Interviewer: An exposed helical phenylalanine, with acidic residues nearby, marks this site on a DNA-binding domain-containing protein from Pseudomonadota.

The target sequence is: MSPDAMAFTAYQSAFAARIRAPRGAPLPLGAPARRMRVYEELLFNNLEGFLLACYPITREILGVQAWRRTVRRFFIECRCPSPWFRDLPKTFLDWIEPEAAGLFPSRPWLAEFMHYEWLELDVFIAPDEVERARIDPQGDLLTGRPALAPGARLACYRYPVHRIGPARPPEAAAATPYCYLLFRDDADAVRFILLNPLAAHLIALLRTHSCSGREALARLAGETRPENFFTYLTAGEGLLREMRAQGAVLGTWSET

The starting minibinder, our first parent sequence, is: FREFLKYLLYQVFDRAKRKGDDLEDVFETAFPFIKRKTLDVVDMTAEELYELMREILEEWLESQ

Predicted starting complex, target first:
């Protein structure tokens, strides 16, 4: 049983109440006020450390003061829906996103960058439930059902988040989104592919539907209205082949 | 920090066991990723981080 099994939600509620009404908030039973202040600070530092492990570049961008102020505000305001410590980084992100304009008015890109930081970690630990015996690595990507790498994630941002860092502020928002497919390659390394619009829509459809590459492209053709459907299919197959070459597509599901 | 890193690495090592992957190869892929993500904000050297991750792998092996 890990320390995060300690009624975290109950502690968060008591901590938030004390912050909002310091001398009036009830102390947990059996704790002198001095010992409780030490315990509260140790627990806050531990929880902040979990968030820091997920958002290290965000902390460097914001600086220590702004970062700690934001984390403390999160603990006060957030009604955390999960008691599990492992959910804390995503819960923090979900709280940030609607508040980002008010929290970081000079950094409209920051919420998207935080999402990208979290997503890399989510892909890093994603389970592998793919039955490789059921995948034909040489299968026809148009007639067969393409198989995505396990844990692959599609994310689209207005800002080029892969280029953002403490010394590299973002360029202006793009007219078209930067769409990323994050995945683990054959060596289990976290990688990304920057997708053009066709590739992004194709991956989005294949993630949500059980269909062949041809069926997926035919559905997209109804919306994009290509001048030549055969040329459109050839372009789509080329994108799928490139993703297979990089390890983002494993092949096709076999019928065995 | 150690508890969160342990959580992350246990997910990776459990996955490797289920896939039958070489744990040494998995570890050597995981280290540069964790280093890139965390080293600038943790108060340790790259060598200390490597040793910590080795300790976690040893703990995981004992639990199997």
């Amino acid at each position: 049983m890990s320390p995060d099994a300690m009624a975290f939600t109950a502690y968060q509620s008591a901590f938030a109440a004390r912050i909002r009404a310091p001398r009036g908030a009830p102390l947990p039973l059996g704790a002198p006020a001095r010992r409780m202040r030490v315990y509260e600070e140790l627990l806050f530092n531990n929880l902040e450390g979990f968030l820091l492990a997920c958002y290290p570049i965000t902390r460097e961008i914001l600086g220590v003061q702004a970062w700690r102020r934001t984390v403390r505000r999160f603990f006060i305001e957030c009604r955390c829906p999960s008691p599990w410590f492992r959910d804390l980084p995503k819960t923090f992100l979900d709280w940030i996103e609607p508040e980002a304009a008010g929290l970081f008015p000079s950094r409209p890109w920051l919420a998207e960058f935080m999402h990208y930081e979290w997503l890399e970690l989510d892909v890093f630990i994603a389970p592998d439930e793919v039955e490789r015996a059921r995948i034909d690595p040489q299968g026809d990507l148009l007639t067969g059902r393409p198989a995505l790498a396990p844990g692959a994630r599609l994310a689209c941002y207005r800002y080029p988040v892969h280029r953002i860092g403490p010394a590299r502020p973002p360029e202006a928002a793009a007219a078209t989104p930067y769409c990323y497919l994050l995945f683990r390659d054959d060596a289990d390394a976290v990688r990304f592919i920057l997708l053009n619009p066709l590739a992004a829509h194709l991956i989005a459809l294949l993630r949500t539907h059980s269909c062949s590459g041809r069926e997926a492209l035919a559905r997209l053709a109804g919306e994009t209205r290509p001048e030549n459907f055969f040329t459109y299919l050839t372009a789509g197959e080329g994108l799928l082949r490139e993703m297979r070459a990089q390890g983002a597509v494993l092949g096709t599901w076999s019928e065995t | 920090f150690r508890e969160f890193l342990k959580y992350l690495l246990y997910q990776v090592f459990d996955r490797a066991k289920r896939k039958g992957d070489d744990l040494e190869d998995v570890f050597e892929t995981a280290f540069p990723f964790i280093k890139r993500k965390t080293l600038d904000v943790v108060d340790m050297t790259a060598e200390e981080l490597y040793e910590l991750m080795r300790e976690i792998l040893e703990e995981w092996l004992e639990s199997q």

How should we read the results?

Designer: Every structure and outcome here is computed, and none has been checked by experiment.

Interviewer: Binder Phe1 rests on target Ala53, and binder Ala30 on target Phe124. Binder Arg15 hydrogen-bonds to the target backbone at Phe124 and Ala126 and forms a salt bridge with Asp188. Does F1V/R15H/A30V loosen the hold?

Designer: Yes, the predicted hold is greatly reduced, and no reliable pose emerges. Histidine probably cannot match arginine's reach and charge, but the replacements share the blame.

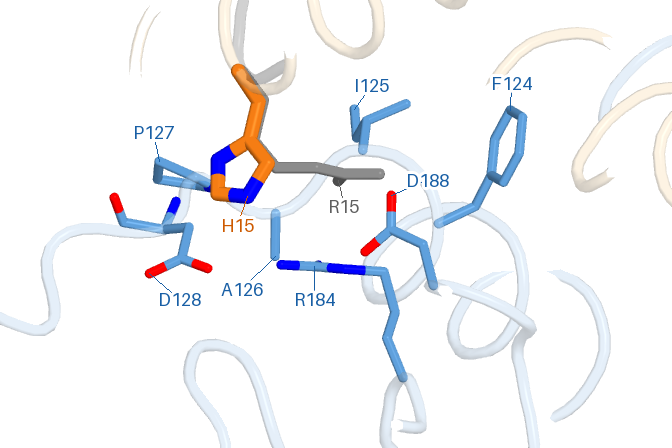
R15H near target Phe124, Ala126 and Asp188, overlaid on the earlier pose, with the old side chain gray, the new orange and target residues blue. Only one of the repeated predictions is pictured each time, with dashes for its possible hydrogen bonds; only those that persist from model to model count as bonds in the text.

Interviewer: If we make F1M alone, at that Ala53 contact, do we lose affinity?

Designer: No, we gain predicted affinity, and this becomes the parent sequence. Methionine also lies against target Ala53, so the contacts don't explain the gain.

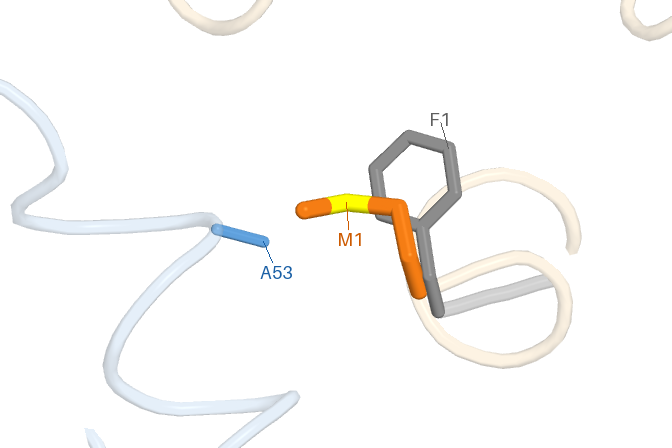
F1M beside target Ala53.

Interviewer: Binder Thr29 hydrogen-bonds to target Ala187's backbone, Lys37 engages target Glu117's backbone and Glu120's charge, and Val41 meets target Leu52, Pro56 and Glu60. Is binding better or worse after T29D/K37R/V41F?

Designer: Neither, it should be similar, so the parent stays. Asp29 loses the hydrogen bond, Arg37 keeps lysine's bonds and adds one to target Cys54's backbone, and Phe41 covers Leu52 and Pro56. Gains and losses may cancel.

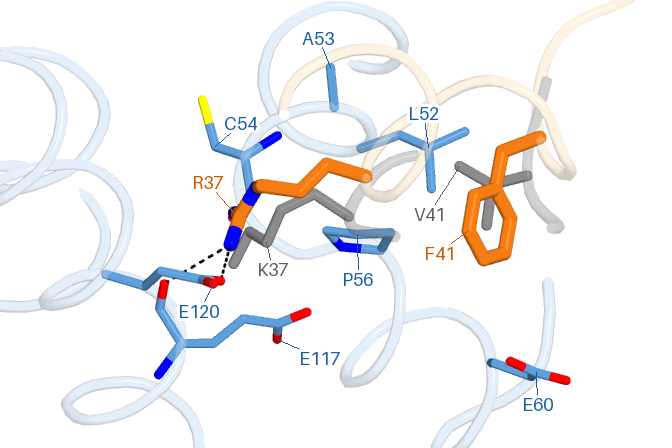
K37R and V41F with target Leu52, Cys54, Pro56, Glu117 and Glu120.

Interviewer: True or false: T29V, removing the hydroxyl beside target Ala187, outperforms the parent.

Designer: False, they are predicted to tie. Valine sits against target Ala187 and Ala189 without the hydrogen bond, which seems dispensable.

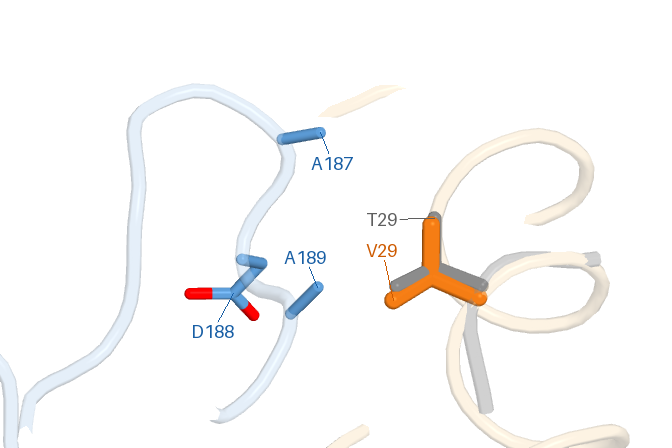
T29V with target Ala187 and Ala189.

Interviewer: Binder Glu3 grazes target Phe50, Leu8 touches target Ile125, and Phe33 lies across target Glu120, Leu121, Phe124 and Val190. Is E3K/L8D/F33V beneficial, detrimental or neutral?

Designer: Severely detrimental in the prediction, with no dependable pose. Putting a charge against a greasy surface and shrinking the ring could each hurt.

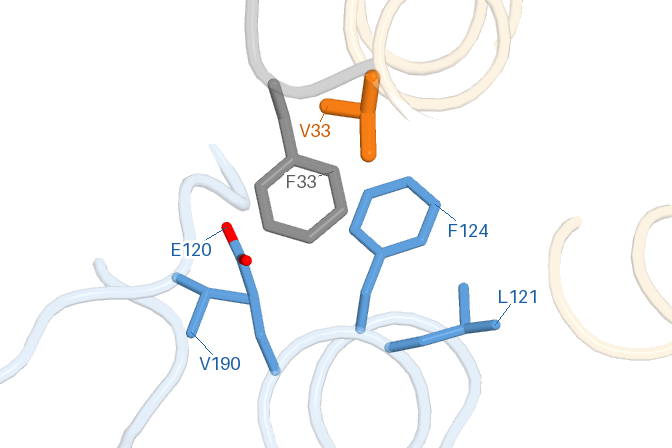
F33V with target Glu120, Leu121, Phe124 and Val190.

Interviewer: R15E reverses the binder charge that pairs with target Asp188. Stronger or weaker?

Designer: Far weaker, as modelled. Glutamate touches target Pro127 and bonds to Asp128's backbone, but arginine's backbone bonds and salt bridge are gone. Nearby aspartates probably repel it.

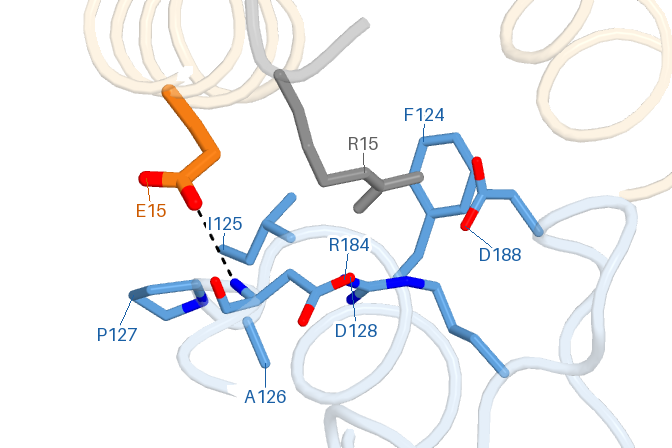
R15E with target Phe124, Ala126, Pro127, Asp128 and Asp188.

Interviewer: Binder Ala30 sits against target Phe124. Does A30S reduce the hold?

Designer: No, the computed hold is about the same. Serine keeps that contact, presumably because it is nearly as small.

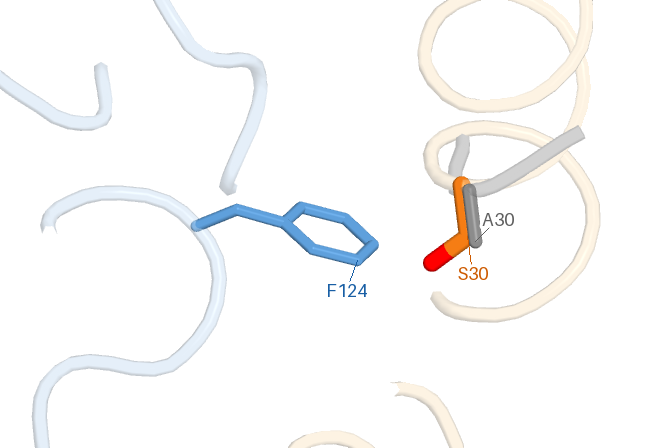
A30S beside target Phe124.

Interviewer: Binder Phe4 contacts target Phe50, Ala53, Cys54 and Leu121. Asp25 has no lasting contact, and Asp40 brushes target Glu60. If we make F4V/D25S/D40P, do we lose affinity?

Designer: No, predicted affinity rises, and this mutant becomes the parent sequence. Val4 meets target Phe50 and Phe85, Ser25 stays clear, and Pro40 skims target Arg59. Binder Leu8 shifts from Ile125 to Leu121, and Lys37 gains a bond to Cys54's backbone. The smaller side chain may let the binder settle, or proline may stiffen its loop, but no single replacement can take the credit.

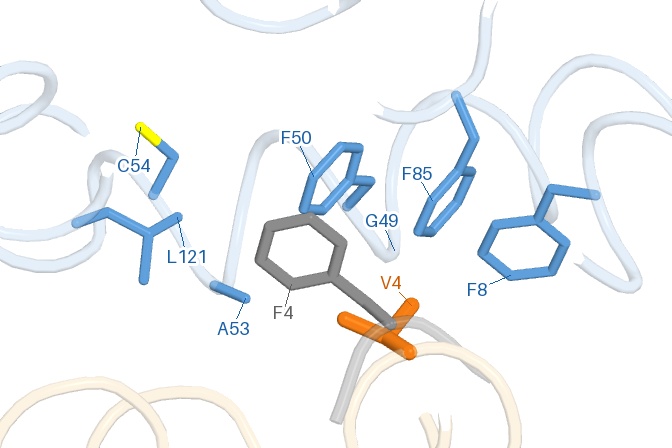
F4V with target Phe50, Ala53, Cys54, Phe85 and Leu121.

Interviewer: Binder Arg18 has no steady partner on the target. Better or worse after R18K?

Designer: Neither, binding should be similar. Lysine finds no partner either, although binder Lys19 loses its salt bridge to target Asp188.

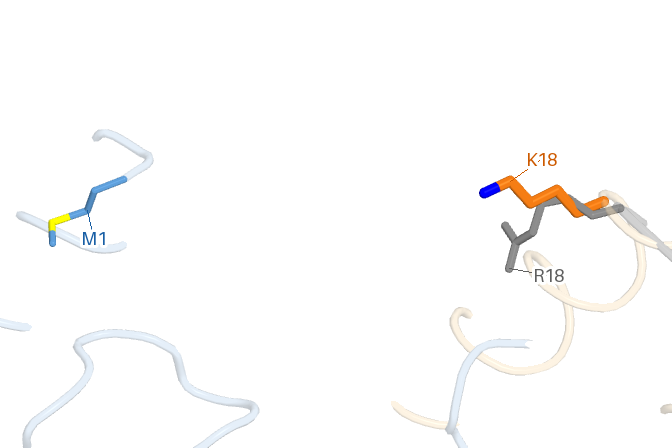
R18K with target Met1.

Interviewer: True or false: T29S, at the bond to target Ala187, beats the parent.

Designer: False, the prediction is a tie. Serine keeps the bond and gives up target Ala189, so threonine's methyl seems to add little.

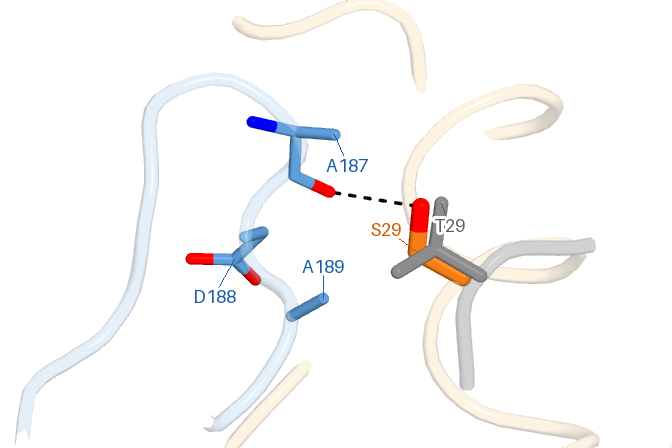
T29S with target Ala187 and Ala189.

Interviewer: Choose a label for R18E, which reverses the charge of that unpartnered arginine.

Designer: Neutral, by prediction. Glutamate also stays off the target, which probably explains why either charge is acceptable.

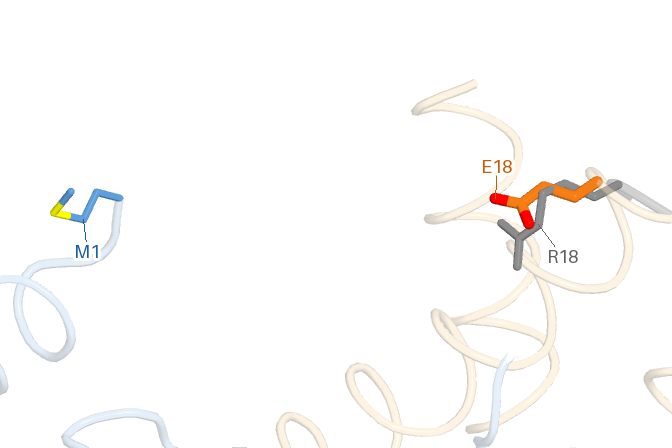
R18E with target Met1.

Interviewer: Binder Asp14 also lacks a steady contact. Is D14T stronger or weaker?

Designer: Neither, predicted binding is about equal. Threonine makes no lasting contact, though binder Leu8 regains target Ile125. The parent stands.

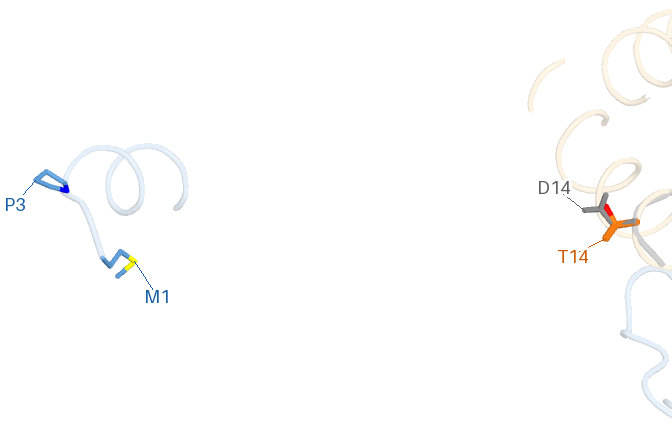
D14T with target Met1 and Pro3.

Interviewer: Binder Glu3 now has no steady contact, Tyr7 touches target Phe50 and Arg86, and Lys19 pairs with target Asp128 and Asp188. Does E3L/Y7F/K19S reduce the hold?

Designer: Yes, the modelled hold drops sharply. Leu3 reaches target Asp4 and Phe8, and Phe7 adds target Ala5, Phe8 and Phe85, but Ser19 only grazes Asp128. The lost salt bridges may outweigh the new packing, though no replacement is tested alone.

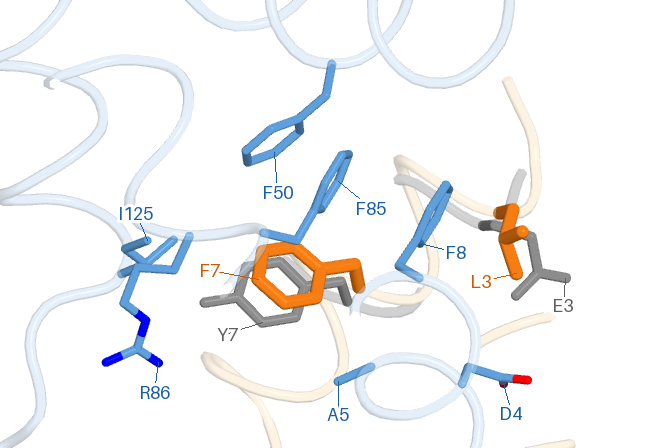
Y7F and E3L with target Asp4, Phe8, Phe50, Phe85 and Arg86.

Interviewer: R15K/R18E/F33Y alters the binder arginine at target Asp188, the free arginine, and the ring against target Phe124. Do we lose affinity?

Designer: Yes, predicted affinity falls steeply, and no trustworthy pose remains. R18E alone is neutral, so suspicion falls on the others. Lysine lacks arginine's spread of hydrogen-bond donors, and tyrosine's hydroxyl may not fit.

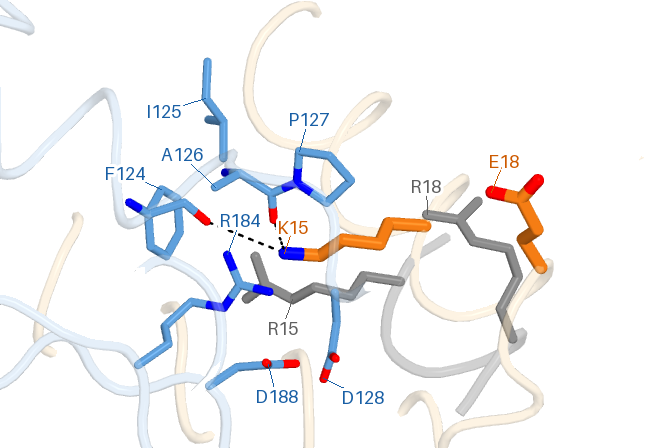
R15K and R18E with target Phe124, Ala126, Asp128 and Asp188.

Interviewer: Binder Val4 touches target Phe50 and Phe85, and Arg18 is free. Lys37 bonds to the target backbone at Cys54 and Glu117 and pairs with Glu120. Better or worse after V4S/R18Q/K37H?

Designer: Worse, the prediction says. Ser4 bonds to target Gly49's backbone but leaves Phe85, Gln18 stays free, and His37 keeps only target Pro56. Losing lysine's polar bonds is a plausible cause, though Ser4 may contribute.

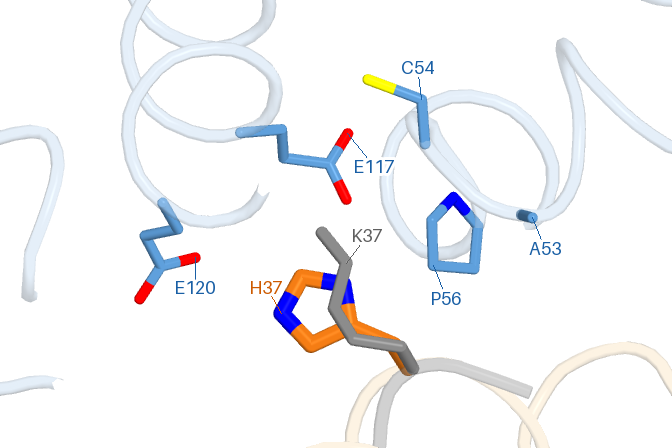
K37H with target Cys54, Pro56, Glu117 and Glu120.

Interviewer: Binder Phe33 spans target Glu120, Leu121, Phe124 and Val190. True or false: F33I outperforms the parent.

Designer: False, it is predicted to underperform. Isoleucine keeps Phe124 and Val190 but loses Glu120 and Leu121, suggesting that this patch needs the ring's breadth as well as a greasy side chain.

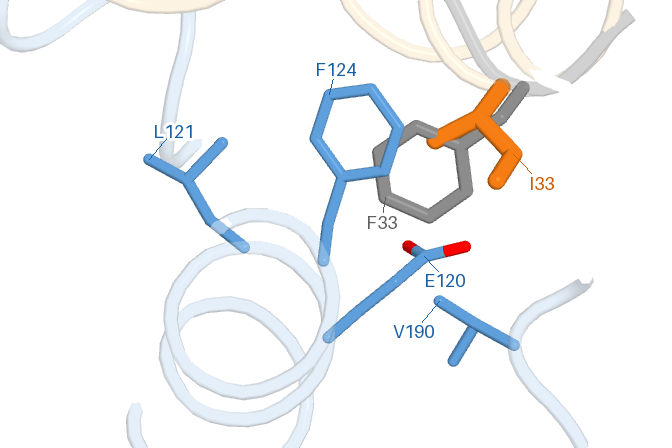
F33I with target Glu120, Leu121, Phe124 and Val190.

Interviewer: Which design comes out best overall?

Designer: The one carrying F1M and F4V/D25S/D40P, which has a confidently modelled interface and better predicted binding than the start.

Its sequence is: MREVLKYLLYQVFDRAKRKGDDLESVFETAFPFIKRKTLPVVDMTAEELYELMREILEEWLESQ

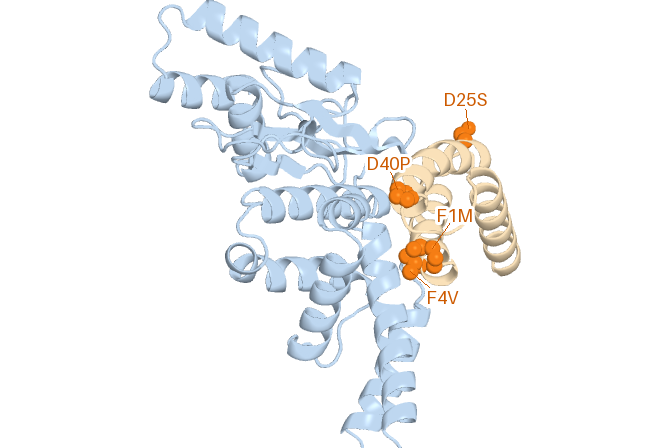
The final complex, target pale blue and binder pale orange, with side chains that differ from the start as orange spheres.

Interviewer: So what does this target want from a binder?

Designer: The predictions favor arginine at binder position 15, bonding to the target backbone and Asp188, and phenylalanine at 33, against target Leu121 and Phe124. Binder Val12, Ala30 and Ile34 complete the nonpolar cover of Phe124.

With less certainty, since these change only in groups, they favor lysine at 19 for target Asp128 and Asp188, a long positive side chain at 37 for target Glu120, and nonpolar residues at 4 and 8. Methionine is preferred to phenylalanine at 1, while binder positions 14, 18 and 29 tolerate the replacements tried.

They argue most clearly against a negative charge at 15 and against giving up the ring at 33.